Student: The target is a Chloroflexota protein containing a putative pyridoxamine 5'-phosphate oxidase domain: MNKTLRQRVMDLFHQYDTVMLVTCGQAGPQISQVAYRPEAIDLHLFVPHNSDHLFNLESQSDVVLVSPAWKLMGKATLEPKTSHPALENWQRVVKVTPYRLHVLAKDGQNPIETIDF

The starting minibinder is: VTLADVMRSRLVSTQVVSIVDLTPDVQRSKVVQRYLTKAGEILRLDATLILRRDPGGEGKLDADFEMTNESANN

A model of the two together, with the target as the first chain:
């Protein structure tokens, strides 16, 4: 990914501070709003430790993140608590490595651009 | 009301009220979400979640989340 495209992805990720996380695994379809922080072109999600998302991720690591201006498909990994010592004890960090990002039209549904990682 | 409007509020609950497998690779779920606004109102959002997986065995997930209606009360 060239530096211009990378900066554009980072700018898109900084547009919001919460996102709809979608998972589907042993707990079935789950969708909830979670806080997140961009780390370069990866995203760190702050997920309650008792969330069914975490149960789903035990067997199904593919996720979708939905925001008003973009939708992202990626692979999720649950970070060890020791990697995030300042984190609240009721939260876990889920790292999302994107493989596809859709920039959405004003309707929030139709992709006007696709960025493959 | 748009996704941007509701995401400025705090999500309080999500309920999956039905799930239908349209094909082995496509699932439709009906979802009810409730949001708390800064004004202290509860907004109910009825929505549809469409999940798709690649049929080639990679299992990559895609999702479409579509609002179907909303109201100011539970």
């Amino acid at each position: 990914m060239n530096k211009t495209l990378r900066q554009r992805v980072m700018d898109l990720f900084h547009q919001y501070d919460t996102v709809m996380l979608v998972t589907c695994g042993q707990a079935g379809p789950q969708i909830s709003q979670v806080a997140y922080r961009p780390e370069a072109i990866d995203l760190h999600l702050f997920v309650p430790h008792n969330s069914d998302h975490l149960f789903n991720l035990e067997s199904q690591s593919d996720v979708v993140l939905v925001s008003p201006a973009w939708k992202l498909m990626g692979k999720a990994t649950l970070e060890p608590k020791t990697s995030h010592p300042a984190l609240e004890n009721w939260q876990r960090v889920v790292k999302v490595t994107p493989y596809r990002l859709h920039v959405l039209a004003k309707d929030g549904q139709n992709p006007i651009e696709t960025i493959d990682f | 009301v748009t996704l941007a409007d509701v995401m400025r509020s705090r999500l309080v609950s999500t309920q999956v009220v039905s799930i239908v497998d349209l094909t082995p690779d496509v699932q439709r779920s009906k979802v009810v979400q409730r949001y708390l606004t800064k004004a202290g109102e509860i907004l109910r959002l009825d929505a549809t979640l469409i999940l798709r997986r690649d049929p080639g065995g990679e299992g990559k997930l895609d999702a479409d989340f579509e609002m179907t209606n909303e109201s100011a009360n539970n």

Where do they meet?

Tutor: Mostly on target strands bearing the nonpolar M20, V22, I31 and V64, with K71 and K75 nearby. The binder's first helix lies against target M20 and P68, and its fourth strand runs beside target V64 and K71. All structures and binding changes here are computer predictions, not lab measurements.

Student: Is G59L + M67P harmful or helpful to the complex?

Tutor: Very harmful, by prediction. In the fourth strand, L59 gains a backbone hydrogen bond to target Q60, and position 67 stays out of steady contact. But the binder shifts, and its L11 loses target S32 and Q33. We keep the starting design.

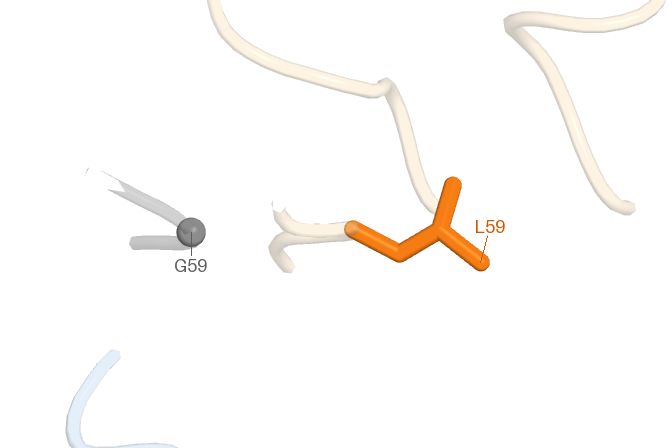
G59L, with the old binder overlaid on the new pose and no target residue near enough to draw; close-ups show old side chains gray, new ones orange and target residues blue. Each close-up shows one of several predicted models, with close polar atoms joined by dashes; the text follows the consensus of the predictions, so the two can differ.

Student: How should L61R + E66R rank against the start?

Tutor: Above it in predicted binding, so it becomes the current lead. L61 touched target D62, V63 and V64. The longer R61 still meets D62 and V64 and hydrogen-bonds to the backbones of target C24 and D62. R66 has no steady contact, though either change could be responsible.

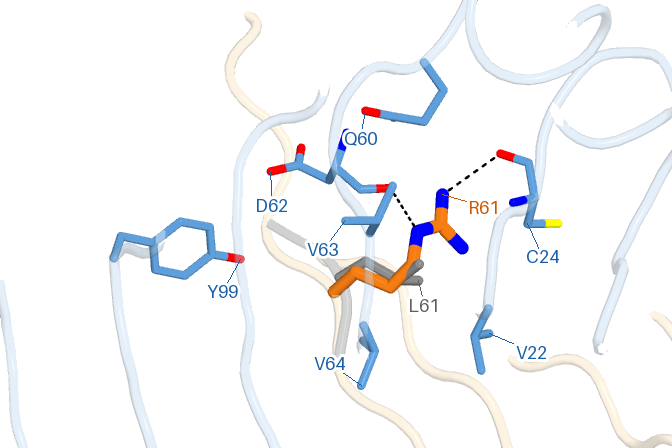
L61R near target C24, D62, V64 and Y99.

Student: Suppose L49R + F65M were introduced. What would happen?

Tutor: Binding would probably weaken sharply, with no reliable pose. Third-strand L49 rested on target V22 and P29, while F65 covered target M20, V22, I31 and V66. Putting a charge on that greasy surface or losing the ring could be costly.

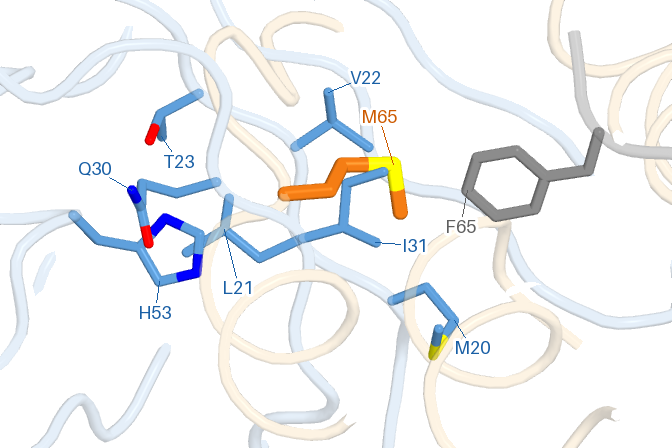
F65M overlaid on the earlier pose, near target M20, V22 and I31.

Student: I need something at least as good as the current lead. Does L3A + Y35W + G59A clear that bar?

Tutor: No, it is predicted to fall far short, with no dependable placement. Helix residue L3 touched target M20, V66, S67 and P68, a span alanine can hardly cover. Still, Y35 grazed target M20 and G59's backbone bonded to target K75, so the blame is uncertain.

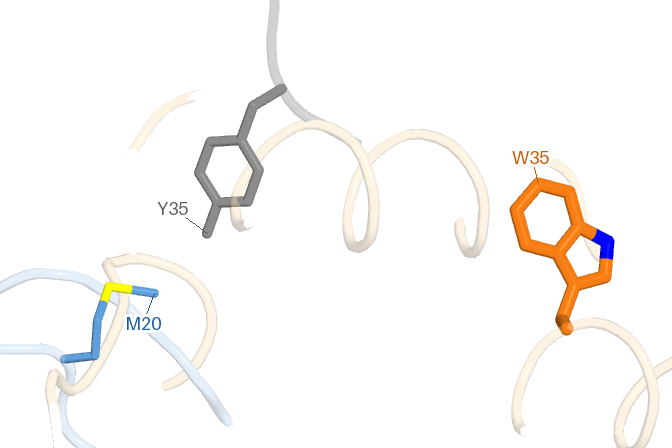
Y35W overlaid on the earlier pose, beside target M20.

Student: I'm worried G59L + R61L + M67P might wreck binding. Should I be?

Tutor: No, it should enhance it, and this becomes the current lead. L61 gives up arginine's side-chain hydrogen bonds but nestles among target V22, T23, C24, D62, V63 and V64. Binder E58 gains a salt bridge to target K75, while L59 and P67 only skim the target.

This differs from the first variant only by E66R, so that change matters in this setting, although its contacts don't explain why.

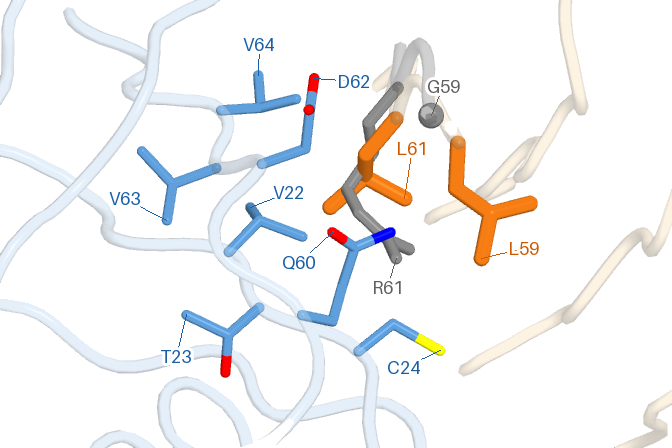
R61L and G59L near target V22, C24, Q60, D62 and V64.

Student: Does Q33M + L49A + D64A hold the target more tightly?

Tutor: Seemingly not; its predicted grip stays similar, so the current lead stands. Binder M33 still touches target I31 without glutamine's hydrogen bond, A49 only brushes target V22, and A64 loses the salt bridge to target K71. Those lost interactions appear dispensable here.

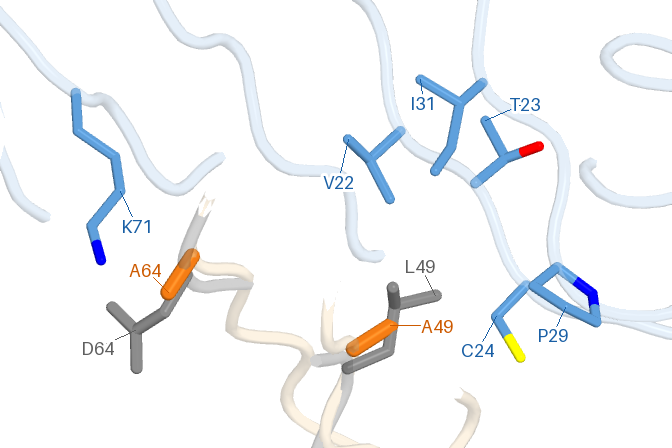
L49A and D64A near target V22, C24, P29 and K71.

Student: Does A4K + D62S help or harm?

Tutor: Neither; it is modelled as roughly neutral and isn't kept. Helix residue K4 meets target P68 as alanine did. Binder S62 gives up the other salt bridge to target K71, perhaps affordably because binder D64 remains.

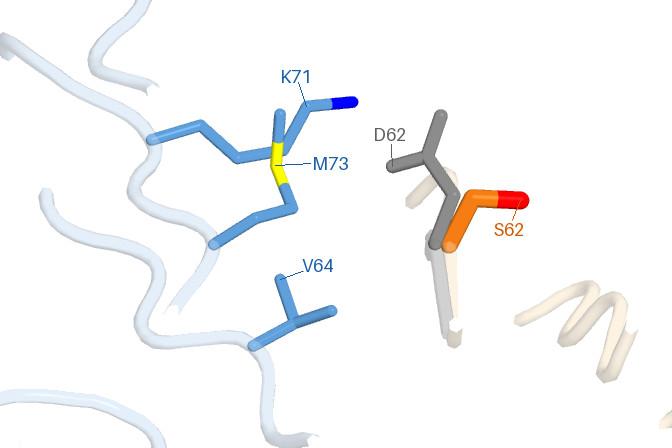
D62S near target V64, K71 and M73.

Student: Where does K60E + L61E + A63L rank?

Tutor: Far below the current lead in predicted binding. E60 loses lysine's contact with target Y99, E61 leaves leucine's largely nonpolar niche, and both salt bridges to target K71 disappear. L63 keeps alanine's contacts. A carboxylate at 61 plausibly suits that niche poorly, lacking arginine's long hydrocarbon stem.

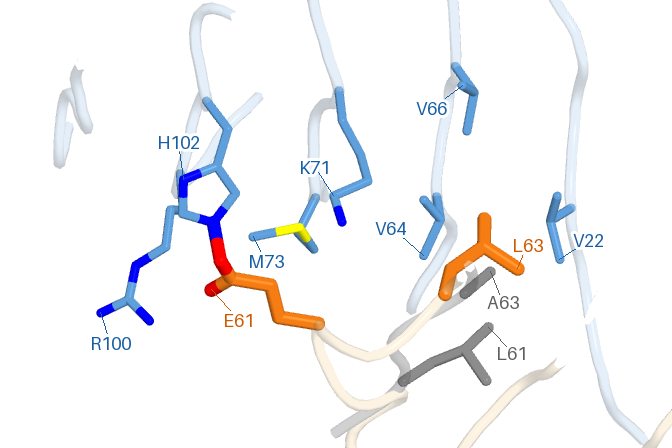
L61E and A63L, with the old binder overlaid on the new pose, near target V22, V64, K71 and M73.

Student: What would L3F + K60I do?

Tutor: Binding would probably weaken, so it is dropped. F3 adds target P68 to leucine's contacts, and I60 trades target Y99 for the patch around V22 and V64. Meanwhile binder M7 loses target P68, and binder V16 and S29 lose target P29. The new contacts may come at the expense of existing ones.

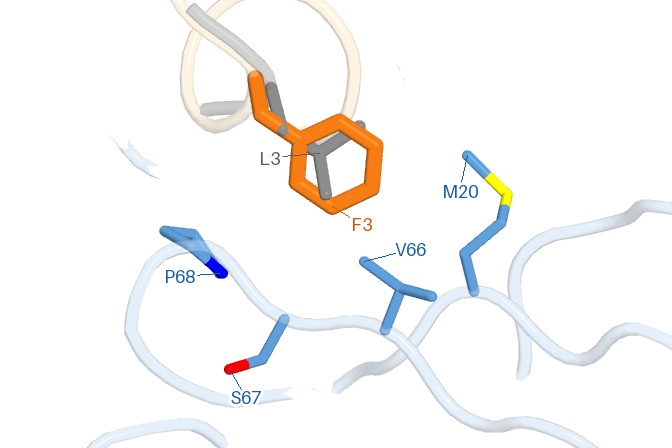
L3F near target M20, V66, S67 and P68.

Student: Is Q27E + L51N at least as good as the current lead?

Tutor: Yes, a predicted match, though it doesn't replace it. Binder position 27 grazes target C24 either way. N51 turns a glancing contact with target Q60 into a hydrogen bond, without evident benefit.

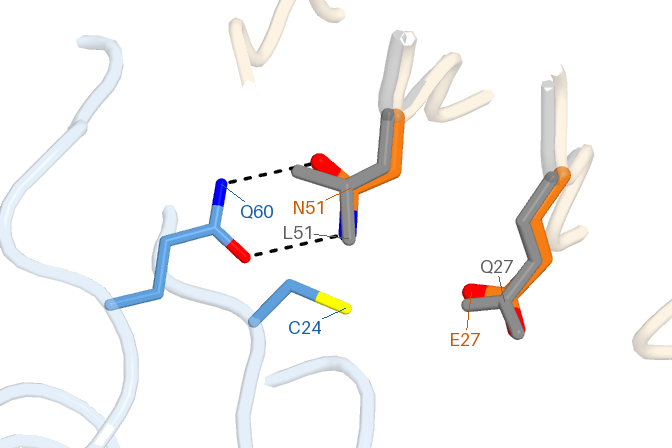
L51N and Q27E near target C24 and Q60.

Student: Should I worry about Y35F + L49F?

Tutor: Yes, binding is predicted to worsen greatly, and no trustworthy pose emerges. Y35 only brushed target M20, whereas L49 sat against target V22, C24 and P29. Since alanine was tolerated at 49, crowding by a ring is a reasonable guess.

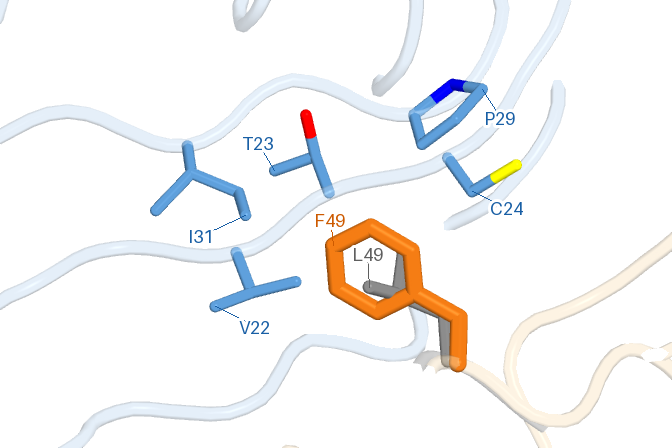
L49F near target V22, C24, P29 and I31.

Student: Does Q33I + K60Y tighten the grip?

Tutor: Seemingly not; the modelled grip is similar, and the current lead stays. Binder I33 keeps touching target I31, again without the hydrogen bond. Y60 retains target Y99 and removes a positive charge near target K75, which apparently buys little.

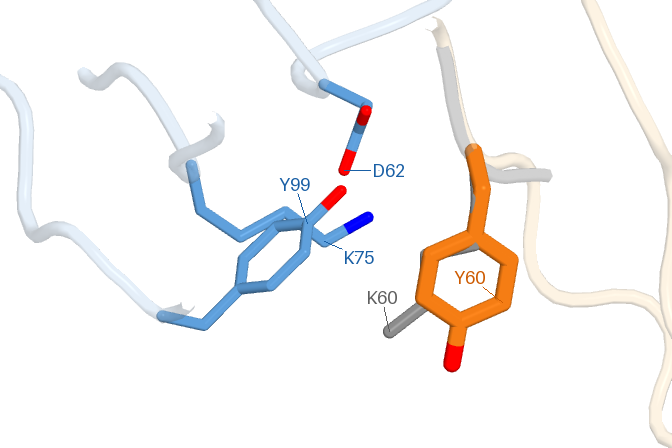
K60Y near target D62, K75 and Y99.

Student: Is L49Y + D62V helpful or harmful?

Tutor: Severely harmful in the prediction, leaving no credible pose. Binder V62 cannot form a salt bridge to target K71, but neither could the tolerated serine. That casts suspicion on another ring crowding target V22 and P29, without clearing valine.

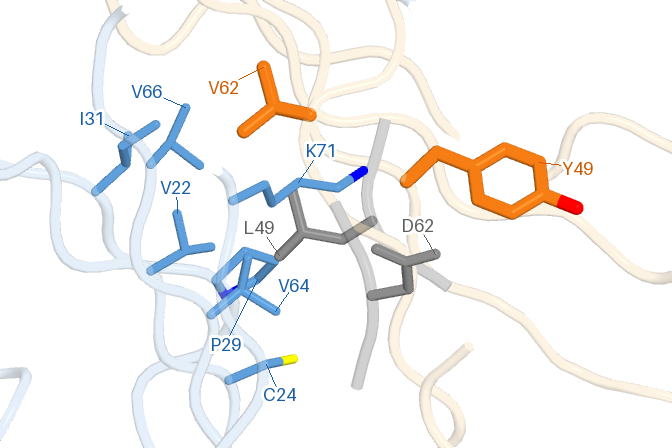
L49Y and D62V near target V22, P29, V64 and K71.

Student: How does L3R + L49E rank?

Tutor: Far below the current lead, with no convincing predicted pose. Both leucines lay on mostly nonpolar ground, L3 by target M20 and V66, L49 by target V22 and P29. Shielding either new charge from water would probably be costly.

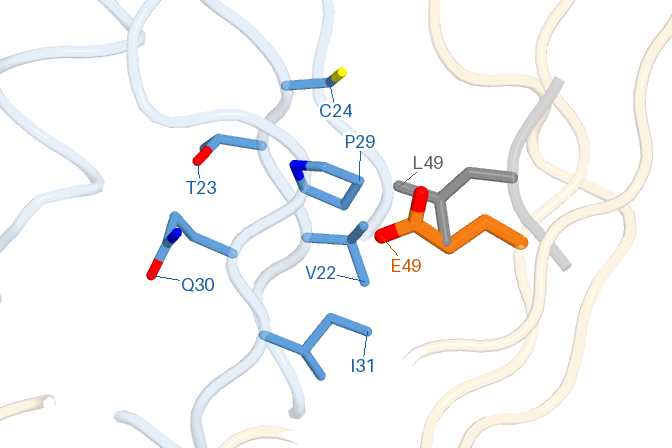
L49E near target V22, C24, P29 and I31.

Student: Suppose we introduce E58I + L59Y?

Tutor: Probably little change in binding, so it isn't adopted. I58 loses the salt bridge to target K75 but also the repulsion from target D62. Y59 leans on target Q60 and makes a backbone hydrogen bond to K75. These effects may cancel.

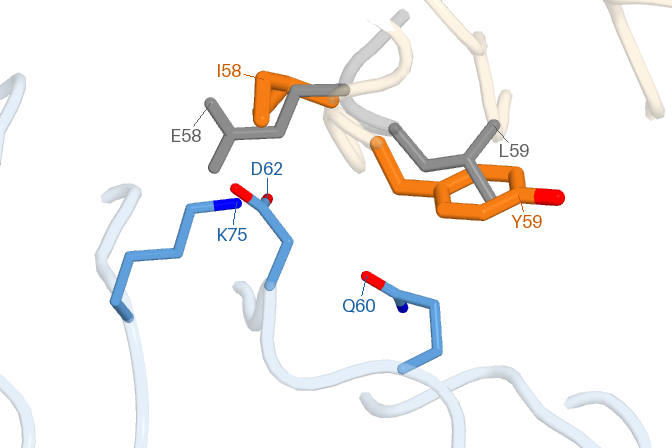
L59Y and E58I near target Q60, D62 and K75.

Student: Does M7I + V31E at least match the current lead?

Tutor: No, it is predicted to fall far short, with no reliable pose. Helix residue M7 reached across target T18, V19, M20, Q33 and P68, which shorter, branched isoleucine may not manage. Binder V31 touched target P29 and I31, unwelcoming neighbours for glutamate. Either change could be at fault.

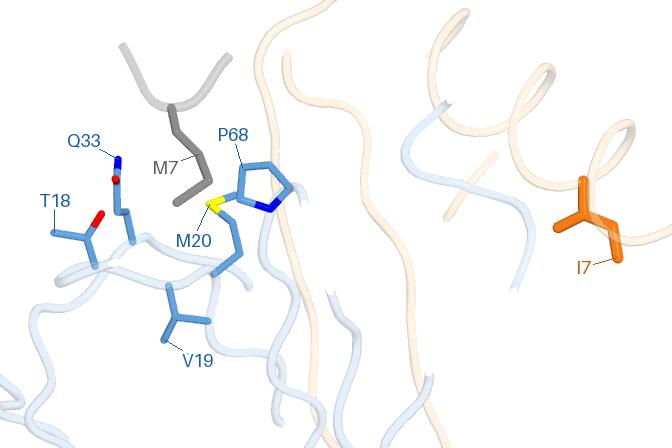
M7I overlaid on the earlier pose, near target T18, V19, M20, Q33 and P68.

Student: Which design is best overall?

Tutor: The current lead, which is the start plus G59L + E66R + M67P, with leucine restored at 61. It is predicted to bind far better than the start, with a confidently modelled interface: VTLADVMRSRLVSTQVVSIVDLTPDVQRSKVVQRYLTKAGEILRLDATLILRRDPGGELKLDADFRPTNESANN

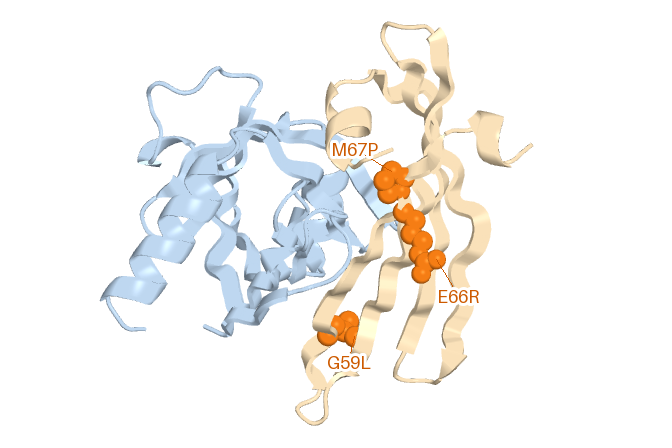
The final complex, with the target pale blue, the binder pale orange and side chains that differ from the start as orange spheres.

Student: So what does this target want from a binder?

Tutor: The predictions favor nonpolar side chains that fit its strands: binder L3 and M7 around target M20, V31 against target P29 and I31, and L61, A63 and F65 along target V22, V64 and V66. Arginine also serves at 61. Binder position 49 seems to need something modest, such as leucine or alanine. Keep R66 alongside L59 and P67.

Individual salt bridges from binder 58, 62 and 64 look optional, as does the hydrogen bond from binder Q33. The predictions argue against rings or charges at 49, glutamate at 31 or 61, and replacing L3, M7 or F65, although each of those warnings rests on changes made in combination.